The target was a phytase-like domain-containing protein from Rhodobacterales.

Target sequence: MYRCFASQLISALLLTGQVWAVELKRDSLLDIYVWRNTSDWFGGFSAIHIAEGGERLIAISDRSRLITARINRDGDKIIGIEILGQWPILSSNGRALKGRAGDSEGIAVASDESIYISFEGVHRIAHYTAHNTNTRVLPRPREFLNLDRNGSFEALAIDNRGRLYTLTEKSRTLRGDIPIYRWDGSRWSTPFVLPARGKFLPVAAEFGPDGRFYVLERAVAFIGFRTRLRRWEIVNDAPQSEEVLLETGSGLHDNLEGLSIWRDGQMRLRATMISDDNFLALQRTEVVEYLLPD

Starting minibinder sequence: MAIPKSRAEFLERLGEVLEVYGPDSEEGRYVLARAARYAKAYFEAMEEAGGDRERYKRKLRRKLRRLRSPSQIDELLAD

The two are predicted to dock like this:
């Protein structure tokens, strides 16, 4: 009975191309690191940025904290994350953010090392030139007033020209595609859309060091979550060459919502993802790394 | 995504996930550990519901409050 059922499942996976997806996952998962800290401000991480060839991270939380840390590694395994500093994210008036105004969701690090942070509760993107400082809030165009009330500006990506890209978890075009919004320094526009596939919702995005556009997606499953990572080449505002880099089964990872794409010391592409524990006792902060194909 | 309606269905779905990763994989061990955290909630809600689907959903929502945010529960229980 069980052997016949398992044989049929394996055959169906082979016929549907699931063998390719399984092979990629088997070969690509480098580590699942459970990051623990007893401080009251620790947790709720919604975004991460890996810097200095994998030796540093910046993370932000939905409680308006920015954290810098050193990542200690042994081969492809994380053996510790040492917090170097943590700071409240401030308003334009230099005050600590509270409540919905401090619900930060995405981070983008510019070439001059300044930081953009997106916020969910009061839908905005703010630019910071250093830790604990604020500079300005970007204008919001009127056409964004009717975005999904529970998910504006979820992801934040920056390209090599310094242009910012964002999306919402649930906004869709009339054709059902995921709209992408871009700020070019003076204007908002809608340069392209991405296909929405299945029950996955986008939760993070990044331009990688290869210039390709990566989107992290999540689906709630009967046990835990499913994670999907897709990428495209963007040529003249046209997404091309869609790839599914990973698509997990139910329950492998926690609620992964932060994404950073980087190259390690051997010039291999990596995805580092961080979970949002929602400050629930039975969720945890996981830092998950995958090796990606070029 | 439909929630499992019985203990047998929960275990069958878990088995399907584990078959994807193989019998002794590290991935399979992570899935099993996570499944254990959810199994109590499902099995208690099923028993307390006595076969009533709407009562099952209400019981399950209560049991999942320590494991998921309210919006994640809404997403799970949607059609």
């Amino acid at each position: 009975m069980y052997r016949c059922f398992a044989s049929q499942l394996i055959s169906a996976l082979l016929l549907t191309g699931q063998v390719w997806a399984v092979e990629l996952k088997r070969d690509s998962l480098l580590d699942i690191y459970v990051w623990r800290n007893t401080s009251d401000w620790f947790g709720g991480f919604s975004a991460i940025h890996i810097a200095e060839g994998g030796e540093r991270l910046i993370a932000i939380s939905d409680r308006s904290r920015l954290i810098t840390a050193r990542i200690n590694r042994d081969g492809d395994k994380i053996i510790g994350i040492e917090i170097l500093g943590q700071w409240p994210i401030l308003s334009s008036n230099g005050r600590a953010l509270k409540g919905r105004a401090g619900d930060s969701e995405g981070i983008a690090v510019a070439s001059d090392e300044s930081i953009y942070i997106s916020f969910e509760g009061v839908h905005r993107i703010a630019h910071y030139t250093a830790h604990n400082t604020n500079t300005r809030v970007l204008p919001r165009p009127r056409e964004f007033l009717n975005l999904d009330r529970n998910g504006s500006f979820e992801a934040l990506a920056i390209d090599n020209r310094g242009r910012l890209y964002t999306l919402t978890e649930k906004s869709r075009t009339l054709r059902g595609d995921i709209p992408i919004y871009r700020w070019d320094g003076s204007r908002w526009s809608t340069p392209f859309v991405l296909p929405a596939r299945g029950k996955f919702l986008p939760v993070a995005a990044e331009f990688g060091p290869d210039g390709r556009f990566y989107v992290l997606e999540r689906a709630v499953a009967f046990i835990g979550f499913r994670t999907r990572l897709r990428r495209w080449e963007i040529v003249n505002d046209a997404p091309q060459s869609e790839e599914v880099l990973l698509e997990t089964g139910s329950g492998l990872h926690d609620n992964l919502e932060g994404l950073s794409i980087w190259r390690d010391g051997q010039m291999r592409l990596r995805a580092t993802m961080i979970s949002d524990d929602n400050f629930l006792a039975l969720q945890r902060t996981e830092v998950v790394e995958y090796l990606l194909p070029d | 995504m439909a929630i499992p309606k019985s203990r047998a269905e929960f275990l069958e779905r878990l088995g399907e996930v584990l078959e994807v990763y193989g019998p002794d994989s590290e991935e399979g061990r992570y899935v099993l550990a996570r499944a254990a955290r959810y199994a109590k909630a499902y099995f208690e809600a099923m028993e307390e519901a006595g076969g009533d689907r709407e009562r099952y959903k209400r019981k399950l929502r209560r049991k999942l409050r320590r494991l998921r945010s309210p919006s994640q529960i809404d997403e799970l229980l949607a059609d």

Every structure and binding effect described here was predicted by computer, and none was measured.

In round 1, the E75->D + L76->Y variant was predicted to bind far more weakly than the template, which was the starting design. Both residues sat in the binder's helix 4 and rested against the target's V220, and E75 also formed a salt bridge with the target's R218. The variant could not be placed reliably on the target, so it had no new contacts to inspect. Aspartate keeps the charge but has less reach, while tyrosine needs more room than leucine. Either could have disturbed the fit, and the pair was dropped.

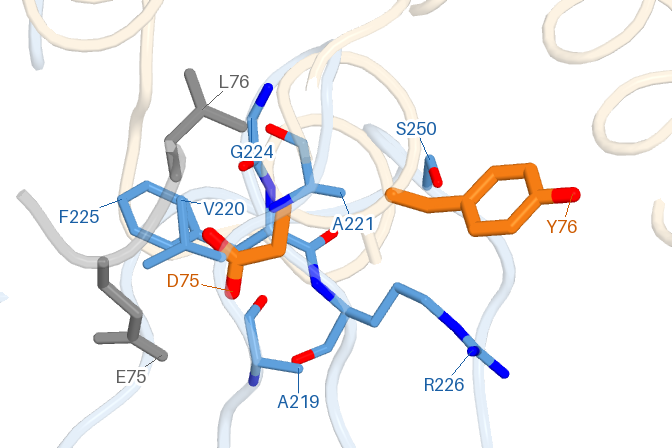
E75->D + L76->Y near the target's V220, A221 and F225, with the variant laid onto the template's pose, old side chains in gray, new ones in orange and target residues in blue. Here and below, any dashes link polar atoms that lie close in one sampled model; the text counts only contacts that most of the models share.

Round 2 tried L67->K + E75->Q, and the computed verdict was a large loss. L67, in helix 3, had lain against the target's L282. Lysine gave that up for salt bridges to the target's D276 and D277, but also came near the positively charged R63. Q75 still touched the target's V220 but lost the bridge to R218. The binder shifted, and its F10 and A35 left the target's I223. The new charge pairs apparently could not make up for what was lost, and the template stayed.

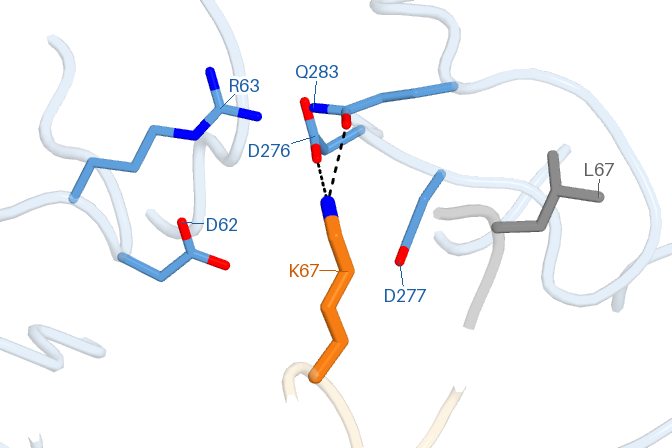
L67->K beside the target's R63, D276, D277 and Q283, with the old binder laid onto the new pose.

When E27->Y + R66->F was made in round 3, predicted binding stayed about level. In helix 2, E27 had touched the target's L29 and L252. Tyrosine kept both and reached I32, as suits a ring on a nonpolar patch, but the binder's V31 lost contact with L252. Position 66, in helix 3, only grazed the target with either side chain. Neither mutation was kept.

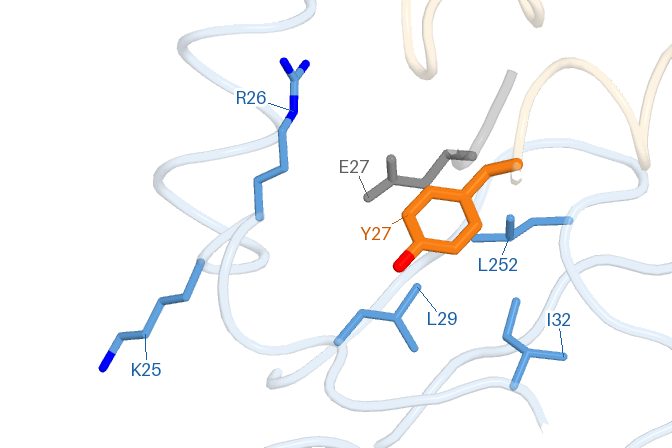
E27->Y with the target's L29, I32 and L252.

Against the target, round 4's Y30->A + Y38->R made for a much worse binder in the model. These helix 2 tyrosines had covered separate spots, Y30 on the target's I32 and Y38 on its I223 and G224. No trustworthy complex emerged. Alanine removes most of a side chain, and arginine would bring a charge to a nonpolar surface, so either could have been responsible. Both were discarded.

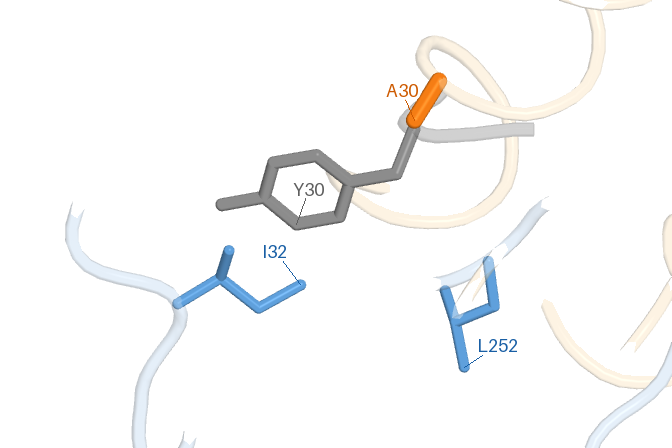
Y30->A near the target's I32 and L252, with the variant laid onto the template's pose.

In round 5, R68->K + Q72->E was predicted to be neutral for binding. R68, in the loop before helix 4, had hydrogen-bonded to the backbone of the target's A221 and G224. Lysine preserved those bonds while leaning on V220 instead of G224. In helix 4, E72 retained glutamine's contacts with the target's V220, F225 and Q283 and added hydrogen bonds to N255 and N278. The pose moved, however, and the new negative charge lay near the target's E257, which may have offset the extra bonds. The template was unchanged.

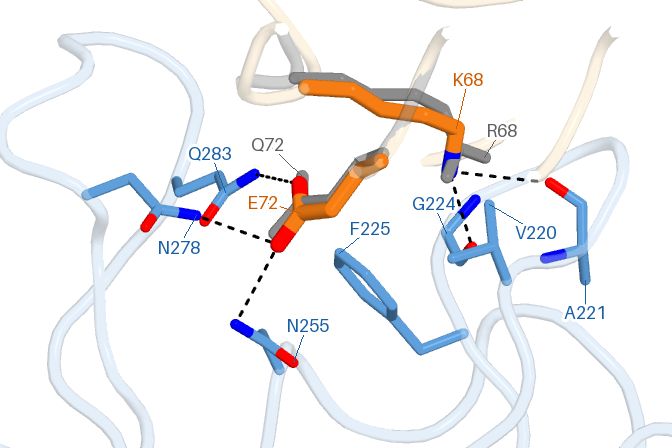
R68->K + Q72->E among the target's V220, A221, G224, F225, N255, N278 and Q283.

For round 6's variant, Y21->L + A35->M, computed affinity was lower than the template's. Y21, in helix 1, had touched the target's L252 and hydrogen-bonded to the backbone of G249. Leucine, lacking a hydroxyl, kept only the L252 contact. In helix 2, methionine met the target's I223 just as alanine had, but with much more bulk. The binder shifted, pulling E27 off the target's L29 and L252 and Y30 off its I32. Crowding at position 35 was one plausible cause, and the pair was set aside.

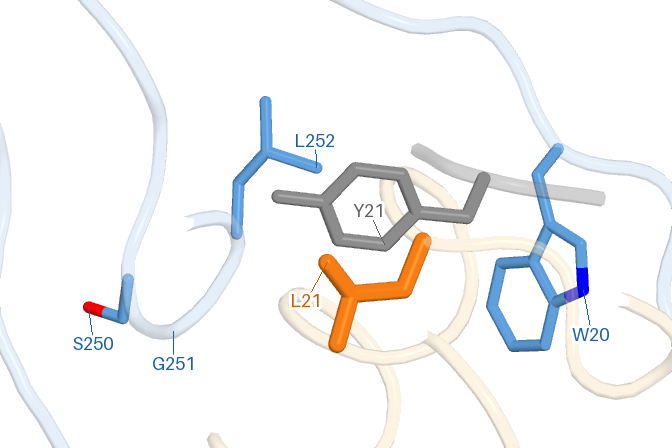
Y21->L near the target's S250, G251 and L252, with the old binder laid onto the new pose.

The K40->P + S69->T variant of round 7 was expected to bind more strongly than the template. Position 40, in helix 2, had no consistent target contact before or after in this comparison, and loop position 69 touched the target's N278 as either serine or threonine. The pose changed, but these contacts did not explain the gain. Proline tends to bend a helix and threonine restricts a loop more than serine does, so the effect may have come through the binder's shape. Both mutations entered the template.

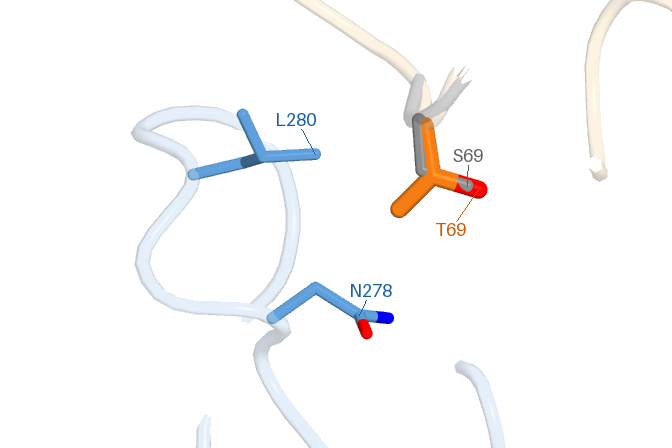
S69->T beside the target's N278 and L280, with the old binder laid onto the new pose.

Round 8 tested R7->W + L67->M, with a predicted verdict of heavy loss. R7, in helix 1, had made no regular contact with the target, whereas L67 had rested on the target's L282 and bonded through its backbone to Q283. The variant yielded no dependable pose and was rejected. Position 67 had now fared badly with both lysine and methionine, hinting that leucine's branched shape mattered. Each had a partner mutation, though, and tryptophan might have upset the binder's own fold.

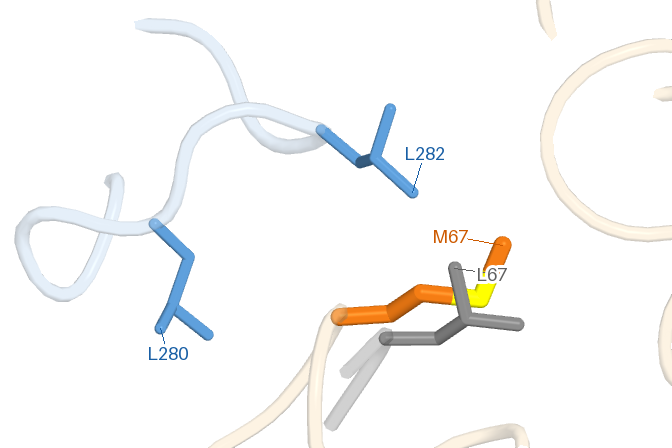
L67->M near the target's L280 and L282.

With Y30->R + R68->Y in round 9, modelled binding went up. Y68 kept the hydrogen bonds to the backbone of the target's A221 and G224, still touched G224, and added contacts with V220 and F225. The binder's L76 also reached the target's A221. R30 lay against the target's I32 as tyrosine had, presumably through the nonpolar stretch of its side chain. Broader coverage by the new ring was an attractive explanation, although neither mutation was tested alone. Both were carried into the template.

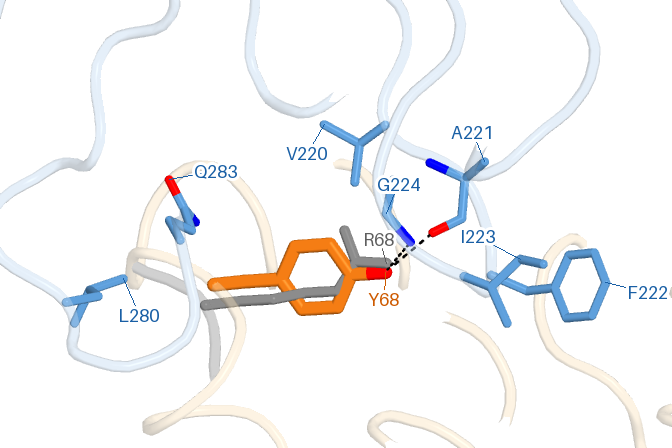
R68->Y against the target's V220, A221, F222, I223 and G224.

Round 10's R34->V + R37->E made for an essentially unchanged binder in the prediction. R34, in helix 2, had formed salt bridges with the target's D254 and E286 and a hydrogen bond to the backbone of G251. Valine lost these and touched the target's I223 instead. A helical turn away, E37 removed a positive charge from beside the target's R284 and settled against L282. Losses and gains may have cancelled, or the salt bridges may have been worth less than they looked. The template was retained.

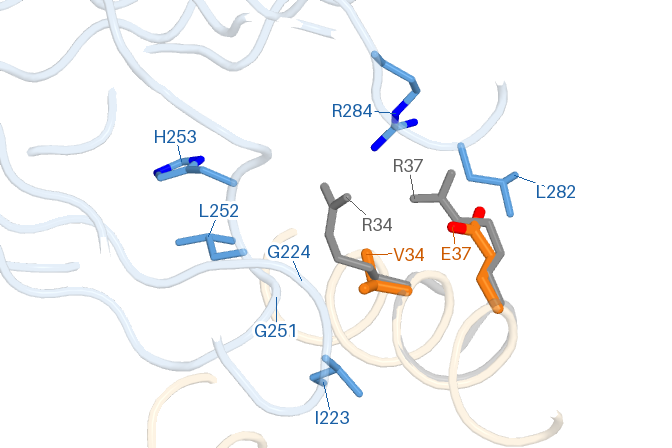
R34->V + R37->E among the target's I223, G251, L282 and R284.

In round 11, A35->H + Y68->M was computed to be strongly unfavorable for binding. Histidine scarcely reached the target's I223, which alanine had sat against. M68 held on to the target's V220 but lost G224, F225 and the hydrogen bonds that arginine, lysine and tyrosine had all made there. The pose shifted, and the binder's V31 left the target's L252. The missing bonds and the bulk at position 35 were both plausible culprits, and neither mutation was adopted.

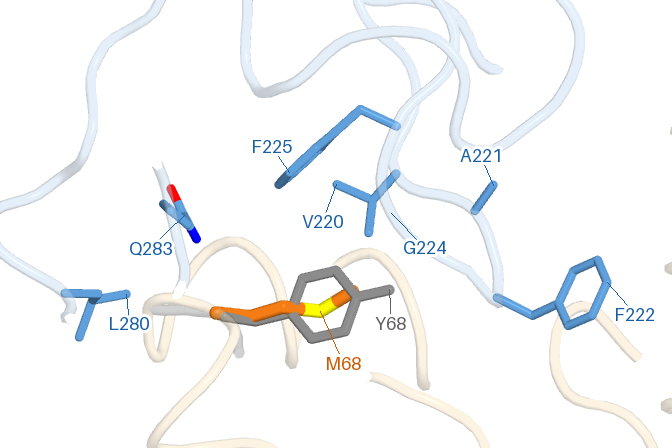
Y68->M near the target's V220, A221, G224 and F225.

For A35->I + R66->V in round 12, predicted affinity was lower than the template's. I35 still touched the target's I223, and V66 made firmer contact with its L282 than arginine had. Yet the binder's E27 lost the target's L29, and V31 lost L252. Methionine, histidine and isoleucine at position 35 had each now accompanied a setback and a lost contact with L252, suggesting that larger residues there pried helix 2 away. The template stood.

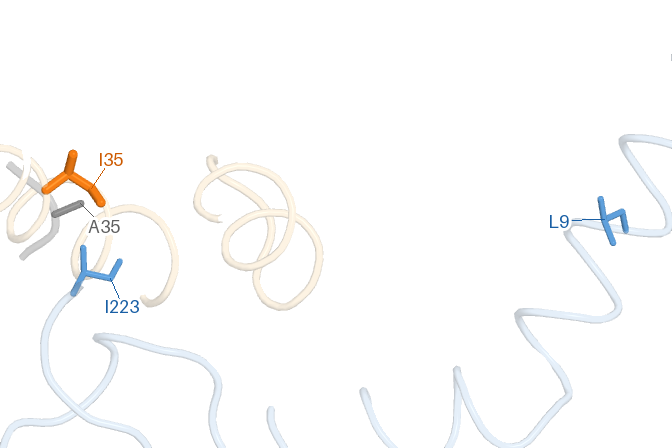
A35->I between the target's L9 and I223.

The E19->F + A36->Y variant of round 13 was expected to bind on par with the template. Both positions faced the target's N-terminal segment. In helix 1, F19 exchanged glutamate's contact with the target's W20 for G17, Q18 and V19. In helix 2, Y36 exchanged alanine's contact with the target's A6 for Y2 and F5. The rings found new partners without evident benefit, perhaps because this segment offered no firm pocket, and they were not kept.

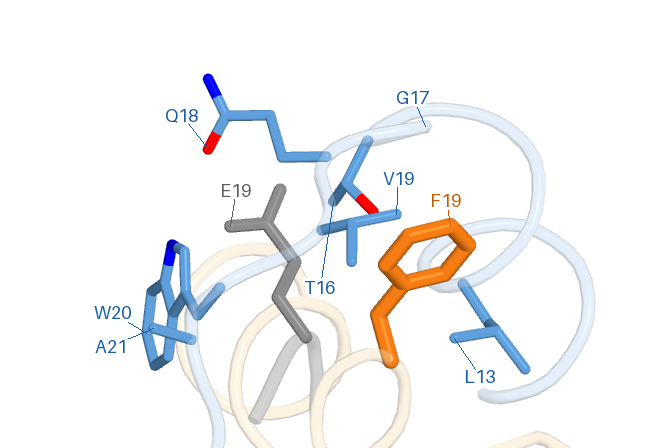
E19->F beside the target's G17, Q18, V19 and W20.

Round 14 tried P4->A + P23->K, and the computed verdict was neutral. Both prolines lay in binder loops. A4 only brushed the target's F222, where proline had made full contact, and K23 lost proline's contact with the target's W20. These peripheral contacts seemed to contribute little, and the template stayed as it was.

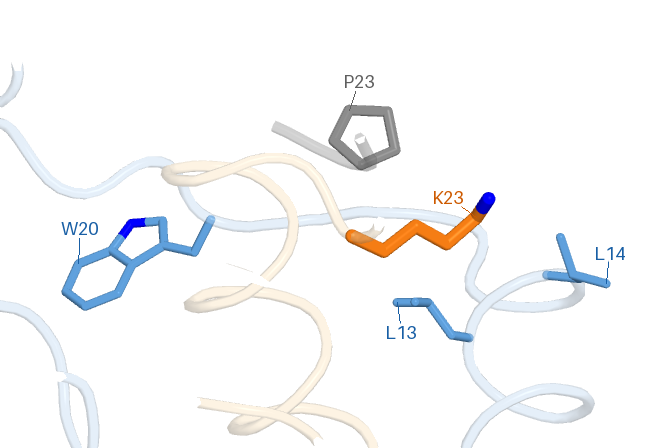
P23->K near the target's L13, L14 and W20.

The best design overall was therefore the round 9 template, carrying Y30->R + K40->P + S69->T + R68->Y. It was predicted to bind far better than the start, with a confidently modelled interface. In that model P40 did touch the target's F5, and Y21 lacked its original hydrogen bond to the target's G249, so that bond was apparently dispensable.

Final sequence: MAIPKSRAEFLERLGEVLEVYGPDSEEGRRVLARAARYAPAYFEAMEEAGGDRERYKRKLRRKLRRLYTPSQIDELLAD

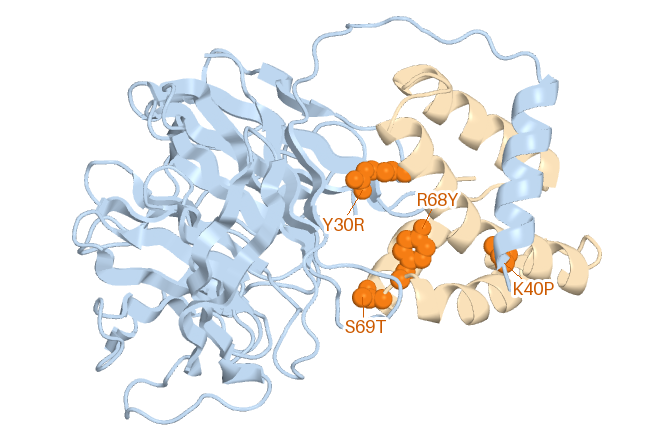
The whole final complex, with the target in pale blue, the binder in pale orange and the side chains that differ from the start as orange spheres.

Taken together, the predictions favored a binder that wrapped the target's V220 to F225 stretch, with F10, Y38 and Y42 covering the target's F222 and I223, and Q72 and L76 covering its V220. Binder position 68 did best as tyrosine, which combined packing with hydrogen bonds to the target's backbone. The models also favored a small alanine at 35 against the target's I223, leucine at 67 against its L282, glutamate at 75 reaching its R218, and proline at 40 together with threonine at 69. Long side chains, tyrosine or arginine, served at 30 against the target's I32.

The changes to avoid were bulk at 35, methionine at 68, and replacement of Y38, L67 or E75, while extra aromatic rings or hydrogen bonds did not by themselves ensure a predicted gain. Because every mutation was tested with a partner, each of these preferences remained an inference.